# Substitutions in a minibinder against a bacterial RES domain-containing protein

Target sequence: MSQTLWRIGTDAKAYTADDMSGTGAKLSGGRWNEVGVAVVYAATSRALACLETLVHLNAGGLPLNRFLVEIEVPPDIWTAASVADPATLDIGWDAEPAGRVSISFGSNWVSGNHSALLLVPSIVVPEEWNVLINPAHPDAGRISARKVRKWLYDPRLDRKSGP

Starting binder: DDEEEEREFRALLAAFDDLLAAGDLDRVNVGPFNDPGEPRIYEVRAGGRYLIVTRERYRAMKRAYDRAKAAQ

Here is the predicted structure of the unmutated complex.
């Protein structure tokens, strides 16, 4: 069976929420990639994808320009995924803000290009997986993404209503 | 359309300035949001208006927002 991954993405003038080029992470950097390294970030569930966005909200309220993106992974590609095992990762992979351990690990995985996918532990829910997709891998063209619907945050999640 | 974008921005800015002057900061959102794997975009919400703005406009609005918040 295929594996489904999830992302909550945004639309902008030159970027769509269902981007598979990895341009967003390339421009901004992330926990698992240096600025300049193209990679797609996804989660193994809708709830985890949502939670990952919530921990990055500022005091300015809930965003409105977000879409639920469904990413379908063929079974052979999923089975071939690399895994960044928390038990073997160097100390500091979970640092806040993100440090050299996780950034170098993910960036080196991209340049090594041995698999289309890398499963990485979620900082927010360490027992669960986020998934990186290397757009440069030959199998990346077989991974599809589509916007499913607009993502509306429950108003009770609004940090501005706090103390 | 540049003219329509400018009209939308001026309407947003007017609403933004009015809300700051009224001290109604709960109705204002001044980004950016740092979503994992997403490009940095500058978003502003003022009441019922929402726009993606330039970094320059965001910076000016963020400074005004921060001054208004500090005065609360």

All structures and binding effects described here are computed predictions, not laboratory measurements.

## Trial 1: Arg45Lys

Q: Does the Arg45Lys variant gain or lose affinity compared with the starting binder?

A: It gains predicted affinity and becomes the reference. On the binder's second strand, Arg45 packs against target Leu64, which lysine only grazes. Binder Asn29 now meets Leu64, and Asn29 and Val30 gain hydrogen bonds to the target backbone at Leu62 and Gly60, respectively. The smaller side chain may let the neighboring strand settle closer.

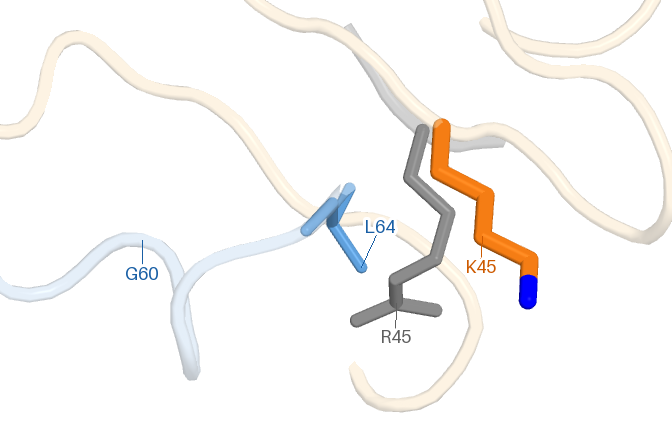
Arg45Lys near target Gly60 and Leu64, with the old side chain gray, the new one orange and target residues blue. Each close-up shows one of several predicted models, with close polar atoms joined by dashes; only those that persist from model to model count as bonds in the text.

## Trial 2: Glu38Asp

Q: If we introduce Glu38Asp, should we expect the binder to improve?

A: No, expect a steep decline. From a binder loop, Glu38 forms a salt bridge with target Arg7, hydrogen-bonds to Thr10, Tyr15 and Ser28, and packs along Gly9, Thr10 and Tyr15. Aspartate keeps only the salt bridge and the Tyr15 bond. With the same charge but one carbon fewer, it probably lacks the reach.

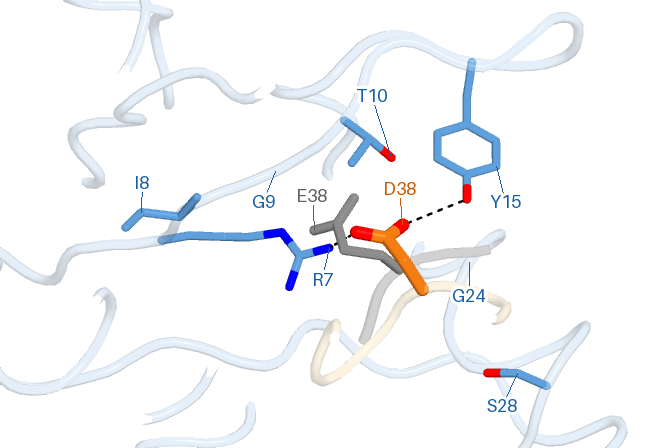
Glu38Asp among target Arg7, Thr10, Tyr15 and Ser28.

## Trial 3: Leu25Val/Asp26Phe/Gly31His/Glu38Tyr

Q: Does Leu25Val/Asp26Phe/Gly31His/Glu38Tyr undermine what the reference does well?

A: Yes, predicted binding falls sharply, with no reliable pose. In the reference, binder Leu25 bonds to target Lys160 through its backbone, while Asp26 and Gly31 only skim the target. Losing Glu38's charge is a plausible cause, but it is not isolated here.

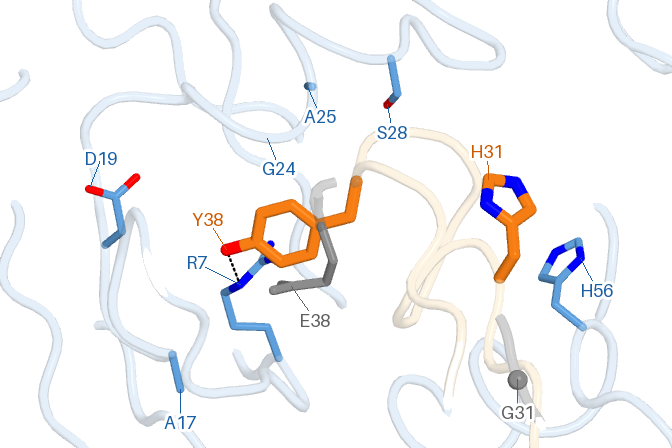
Glu38Tyr and Gly31His near target Arg7, Ser28 and His56.

## Trial 4: Asn29Gln/Pro32Ser/Phe33Tyr/Pro39Gly

Q: Does Asn29Gln/Pro32Ser/Phe33Tyr/Pro39Gly gain or lose affinity?

A: It gains predicted affinity and becomes the reference. On the binder's first strand, Gln29 keeps the bond to target Leu62. Ser32, with the backbone NH that proline lacks, bonds to target Asn58 and Ala59. Tyr33 retains phenylalanine's packing against target Leu57 and Pro63 and adds hydrogen bonds to the Gly61 and Leu62 backbone.

In the binder's loop, Gly39 gives up proline's packing on target Tyr15 and Gly24. Elsewhere, bonds to target His56 and Leu64 appear, while backbone bonds to Lys160 and Gly60 go. No single substitution can claim the gain.

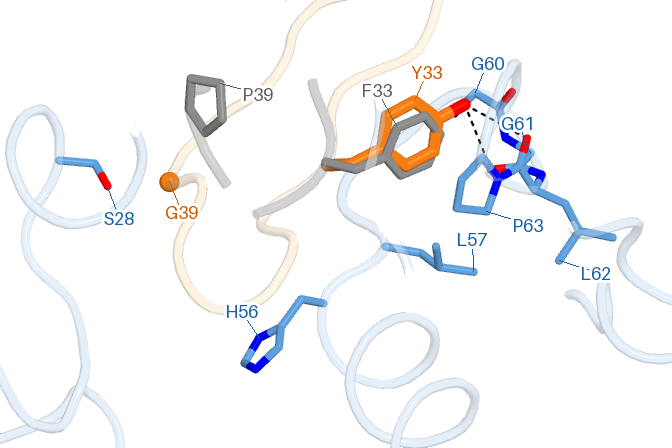
Phe33Tyr and Pro39Gly with target Ser28, Leu57, Gly61, Leu62 and Pro63.

## Trial 5: Ile52Gln

Q: Should we expect Ile52Gln to improve the binder?

A: No, expect a large decline, with no dependable pose. Ile52, on the binder's third strand, only brushes target Thr10, Asp11 and Ala12, so its contacts do not explain the drop.

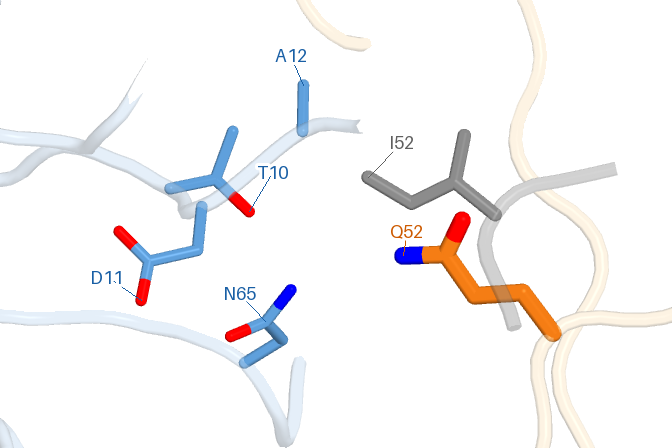
Ile52Gln beside target Thr10, Asp11 and Ala12.

## Trial 6: Tyr33Phe/Glu43Tyr

Q: Does Tyr33Phe/Glu43Tyr undermine the reference?

A: Yes, severely: the prediction finds no convincing pose. Phenylalanine lacks the hydroxyl suited to bonding with the target backbone. Glu43, on the binder's second strand, forms a salt bridge with target Arg66 and both packs against and hydrogen-bonds to Leu64. Either change could be responsible.

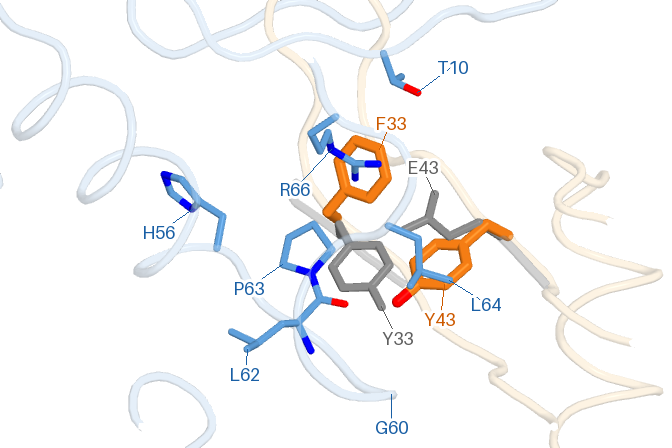
Tyr33Phe/Glu43Tyr laid onto the earlier pose, near target Leu62, Leu64 and Arg66.

## Trial 7: Glu43Tyr

Q: Does Glu43Tyr alone gain or lose affinity?

A: It loses much of its predicted affinity and has no reliable pose. A neutral ring cannot replace the salt bridge to target Arg66. This substitution suffices to account for the previous result, leaving the cost of Tyr33Phe unknown.

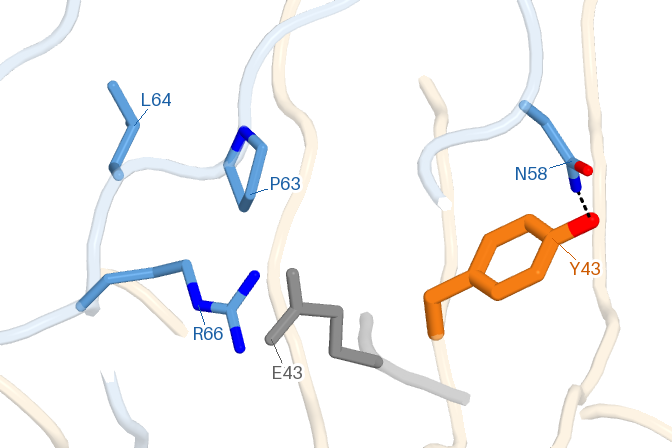
Glu43Tyr beside target Pro63, Leu64 and Arg66.

## Trial 8: Arg40Ser/Lys45Glu

Q: If we introduce Arg40Ser/Lys45Glu, should the binder improve?

A: No, expect a steep decline and an uncertain pose. In the reference, binder Arg40 and Lys45 make only glancing contact with target Asn58 and Leu64, respectively. The shift toward negative charge might matter, but the contacts offer no clear cause.

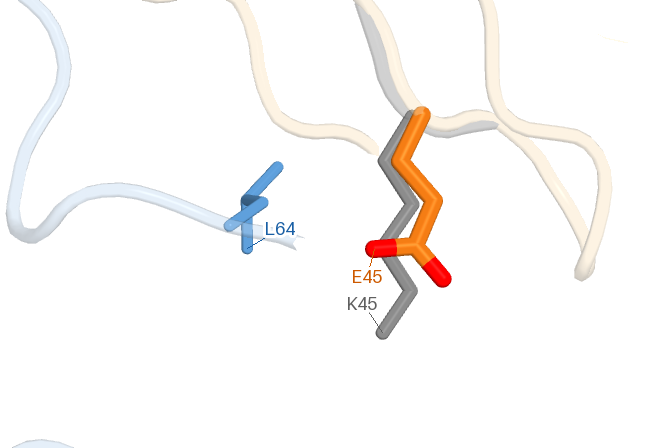
Lys45Glu laid onto the earlier pose, next to target Leu64.

## Trial 9: Tyr50Phe

Q: Does Tyr50Phe undermine the reference?

A: Yes, predicted binding drops heavily, and no trustworthy pose emerges. Tyr50, on the binder's third strand, rests against target Leu64 and Asn65. Only its hydroxyl is removed, which suggests that group matters, though it shows no hydrogen bond to the target.

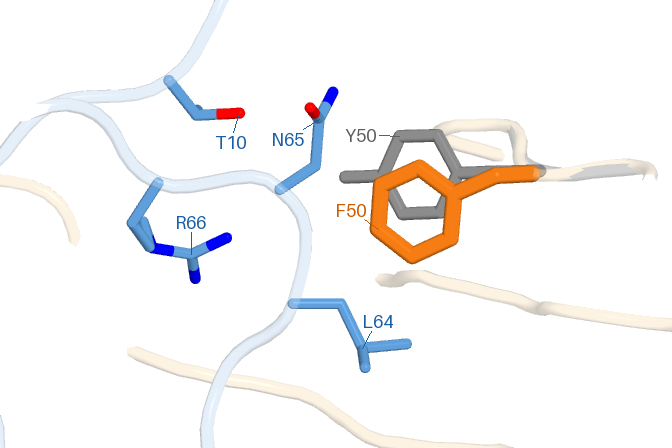
Tyr50Phe laid onto the earlier pose, near target Leu64 and Asn65.

## Trial 10: Ile41Ser

Q: Does Ile41Ser gain or lose affinity?

A: Neither; predicted affinity is about the same, and the reference stays. Ile41, on the binder's second strand, packs against target Thr10, whereas serine just grazes Arg66. Binder Glu43 also loses its Leu64 contacts. Both losses appear tolerable here.

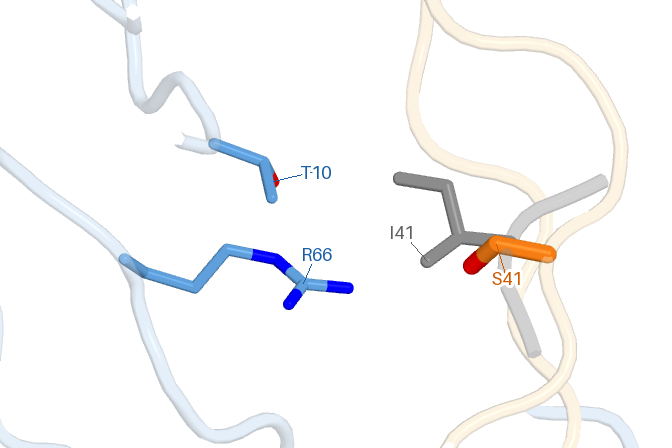
Ile41Ser near target Thr10 and Arg66.

## Trial 11: Glu43Asn

Q: Should we expect Glu43Asn to improve the binder?

A: No, expect a large decline. Shorter and uncharged, asparagine loses target Arg66 and Leu64 and only skims Asn58. The binder shifts, breaking the bonds from its Gln29 to target Leu62 and from its Ser32 to the Asn58 backbone. New salt bridges to target Lys150 do not compensate.

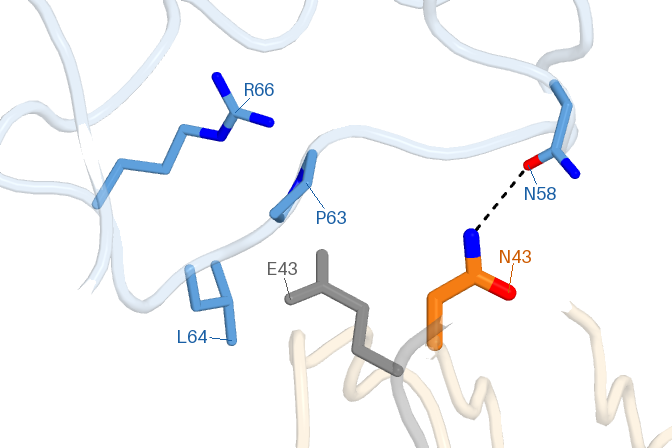
Glu43Asn with target Asn58, Leu64 and Arg66.

## Trial 12: Ile41Met

Q: Does Ile41Met undermine the reference?

A: Yes, predicted binding is far weaker, without a credible pose. Since serine is tolerated, lost packing on target Thr10 is an unlikely explanation. The longer methionine may instead crowd this spot.

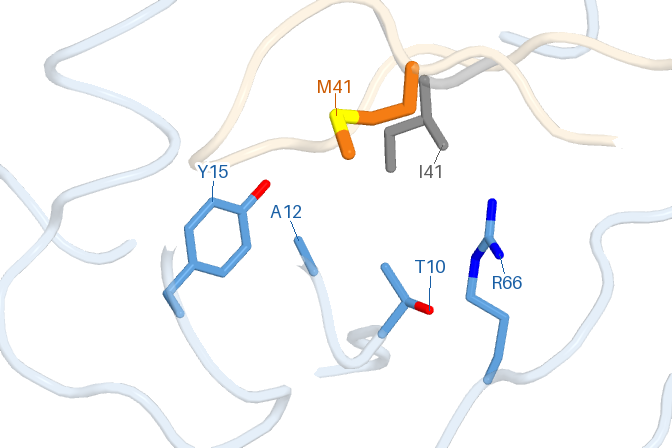
Ile41Met laid onto the earlier pose, near target Thr10, Tyr15 and Arg66.

## Trial 13: Ala11Arg/Arg40Pro

Q: Does Ala11Arg/Arg40Pro gain or lose affinity?

A: It gains predicted affinity and becomes the reference. Position 11, in the binder's first helix, has no lasting target contact before or after. Loop position 40 trades a light touch on target Asn58 for one on Ser28, and binder Glu38 gains a bond to the target's Thr10 backbone. Proline may stiffen the loop helpfully, although the substitutions are not tested separately.

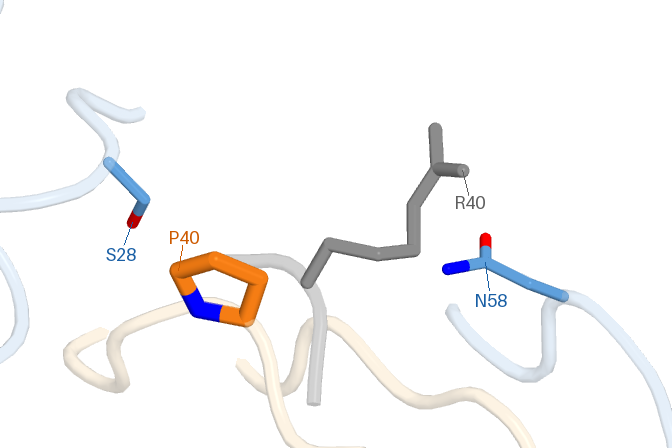
Arg40Pro near target Ser28 and Asn58.

## Trial 14: Glu43Ile

Q: If we introduce Glu43Ile, should the binder improve?

A: No, expect a sharp decline, with no settled pose. Isoleucine could in principle pack against target Leu64, but its side chain can neither hydrogen-bond nor pair with Arg66.

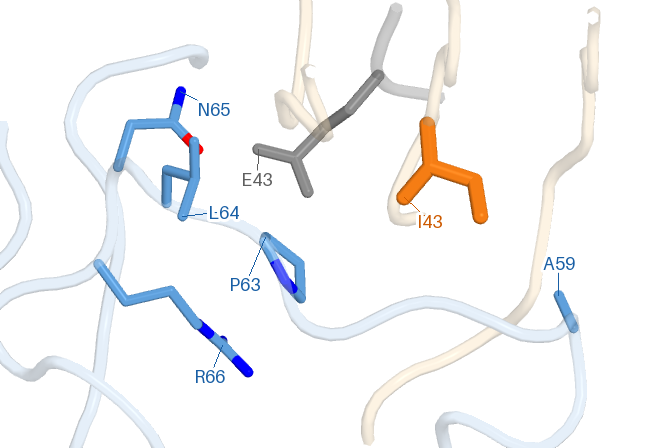
Glu43Ile beside target Leu64 and Arg66.

## Trial 15: Glu5Lys/Tyr33Phe/Asp35Asn/Glu38Arg

Q: Does Glu5Lys/Tyr33Phe/Asp35Asn/Glu38Arg undermine the reference?

A: Yes, predicted binding collapses, leaving no reliable pose. In the reference, binder Glu5, Asp35 and Glu38 form salt bridges with target Lys13, Arg66 and Arg7, respectively. Reversing or removing those charges probably hurts, and Tyr33's hydroxyl goes too, so the blame cannot be divided.

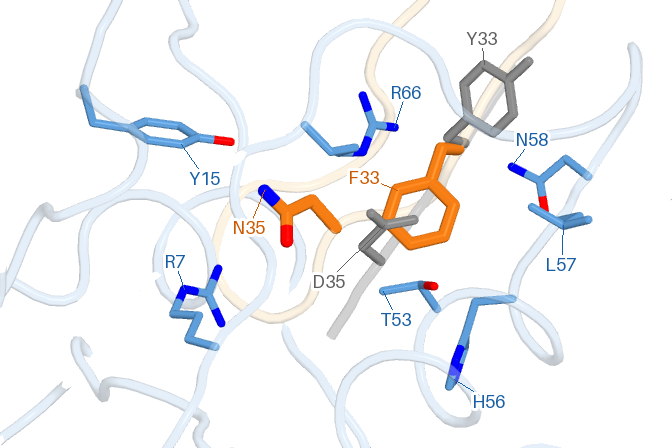
Tyr33Phe and Asp35Asn laid onto the earlier pose, near target Thr53, Leu57 and Arg66.

## Trial 16: Val30Ala/Ile41Ala/Lys45Phe/Lys62Leu

Q: Does Val30Ala/Ile41Ala/Lys45Phe/Lys62Leu gain or lose affinity?

A: It loses predicted affinity by a wide margin. Binder Phe45 packs against target Leu64 as lysine does in the reference, position 30 still grazes target Gly60, and binder positions 41 and 62 lose their faint contacts. The binder's loop at 37–39 loses hydrogen bonds to target Arg7, Thr10 and Tyr15, suggesting indirect damage that cannot be traced to one substitution.

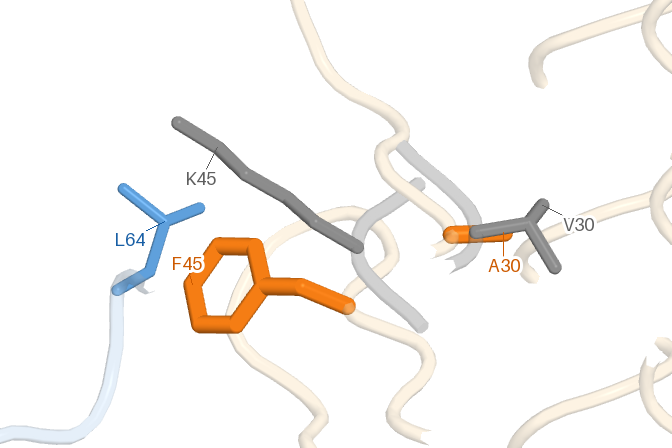
Val30Ala and Lys45Phe, shown with target Leu64.

## Trial 17: Glu43Val

Q: Should we expect Glu43Val to improve the binder?

A: No, expect a decline. Valine makes no lasting target contact, and the binder shifts: its Tyr33 now bonds to target Arg66, while its Gln29 loses target Leu62 and Leu64. Every replacement tried for Glu43 fares worse, suggesting that its charge helps fix the pose.

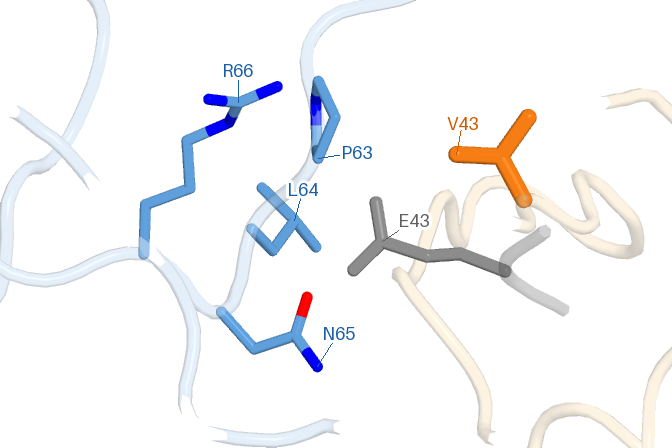
Glu43Val near target Leu64 and Arg66.

## Trial 18: Ile52Gln

Q: Does Ile52Gln undermine the reference that now carries Ala11Arg/Arg40Pro?

A: No, it builds on it, improving predicted binding and becoming the reference. Where isoleucine only brushes the target, glutamine's amide hydrogen-bonds to Thr10 and the Asp11 backbone. Binder Asn34 gains a bond to target Asn58 and Ile41 packs against Thr10, though Glu38 stops packing on target Tyr15. The same substitution fares far worse in trial 5, so its value seems to depend on the surrounding sequence.

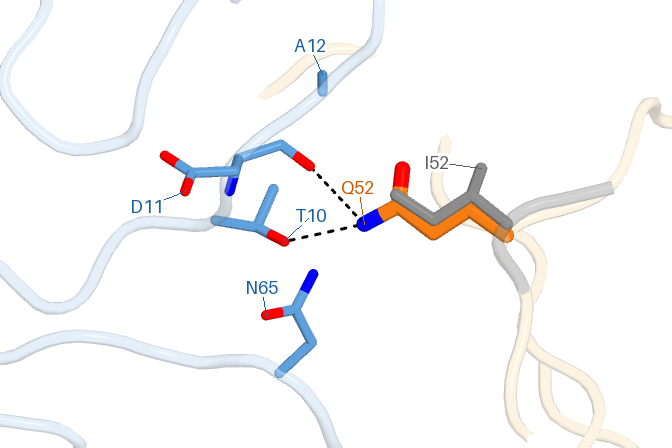
Ile52Gln with target Thr10, Asp11 and Ala12.

## The resulting design

The best design carries the substitutions from trials 1, 4, 13 and 18. It is predicted to bind far better than the start, with a confidently modelled interface.

Its sequence: DDEEEEREFRRLLAAFDDLLAAGDLDRVQVGSYNDPGEGPIYEVKAGGRYLQVTRERYRAMKRAYDRAKAAQ

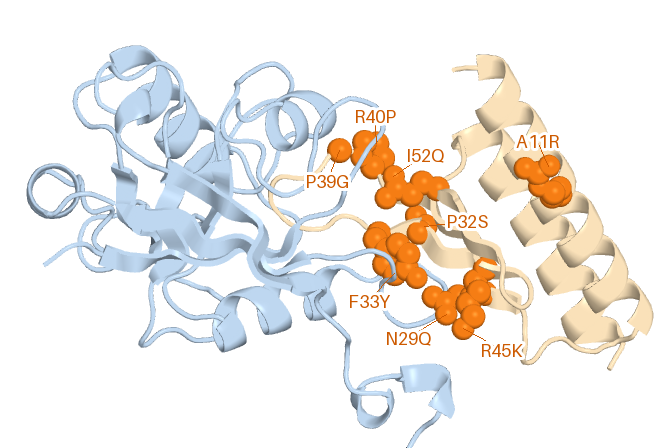
The final complex, with the target pale blue, the binder pale orange and side chains that differ from the start as orange spheres.

## What this target wants from a binder

The predictions favor acidic side chains facing the target's arginines. The evidence is clearest for binder Glu38, which meets Arg7 and reaches Thr10, and Glu43, which meets Arg66. Binder Asp35 and Glu5 add salt bridges to target Arg66 and Lys13, though neither is tested alone.

Along the target's 56–65 loop, they favor hydrogen bonding combined with packing. Binder Gln29, Ser32, Tyr33 and Asn34 bond to its backbone, Tyr33 covers target Leu57 and Pro63, and binder Lys45 and Tyr50 rest on Leu64. Binder Gln52 offers a polar partner to target Thr10 and Asp11, but helps only in the design carrying Arg11 and Pro40.

In the binder, the predictions argue against shortening Glu38, replacing Glu43 with a neutral residue, removing Tyr50's hydroxyl or putting methionine at position 41, where isoleucine or serine serves.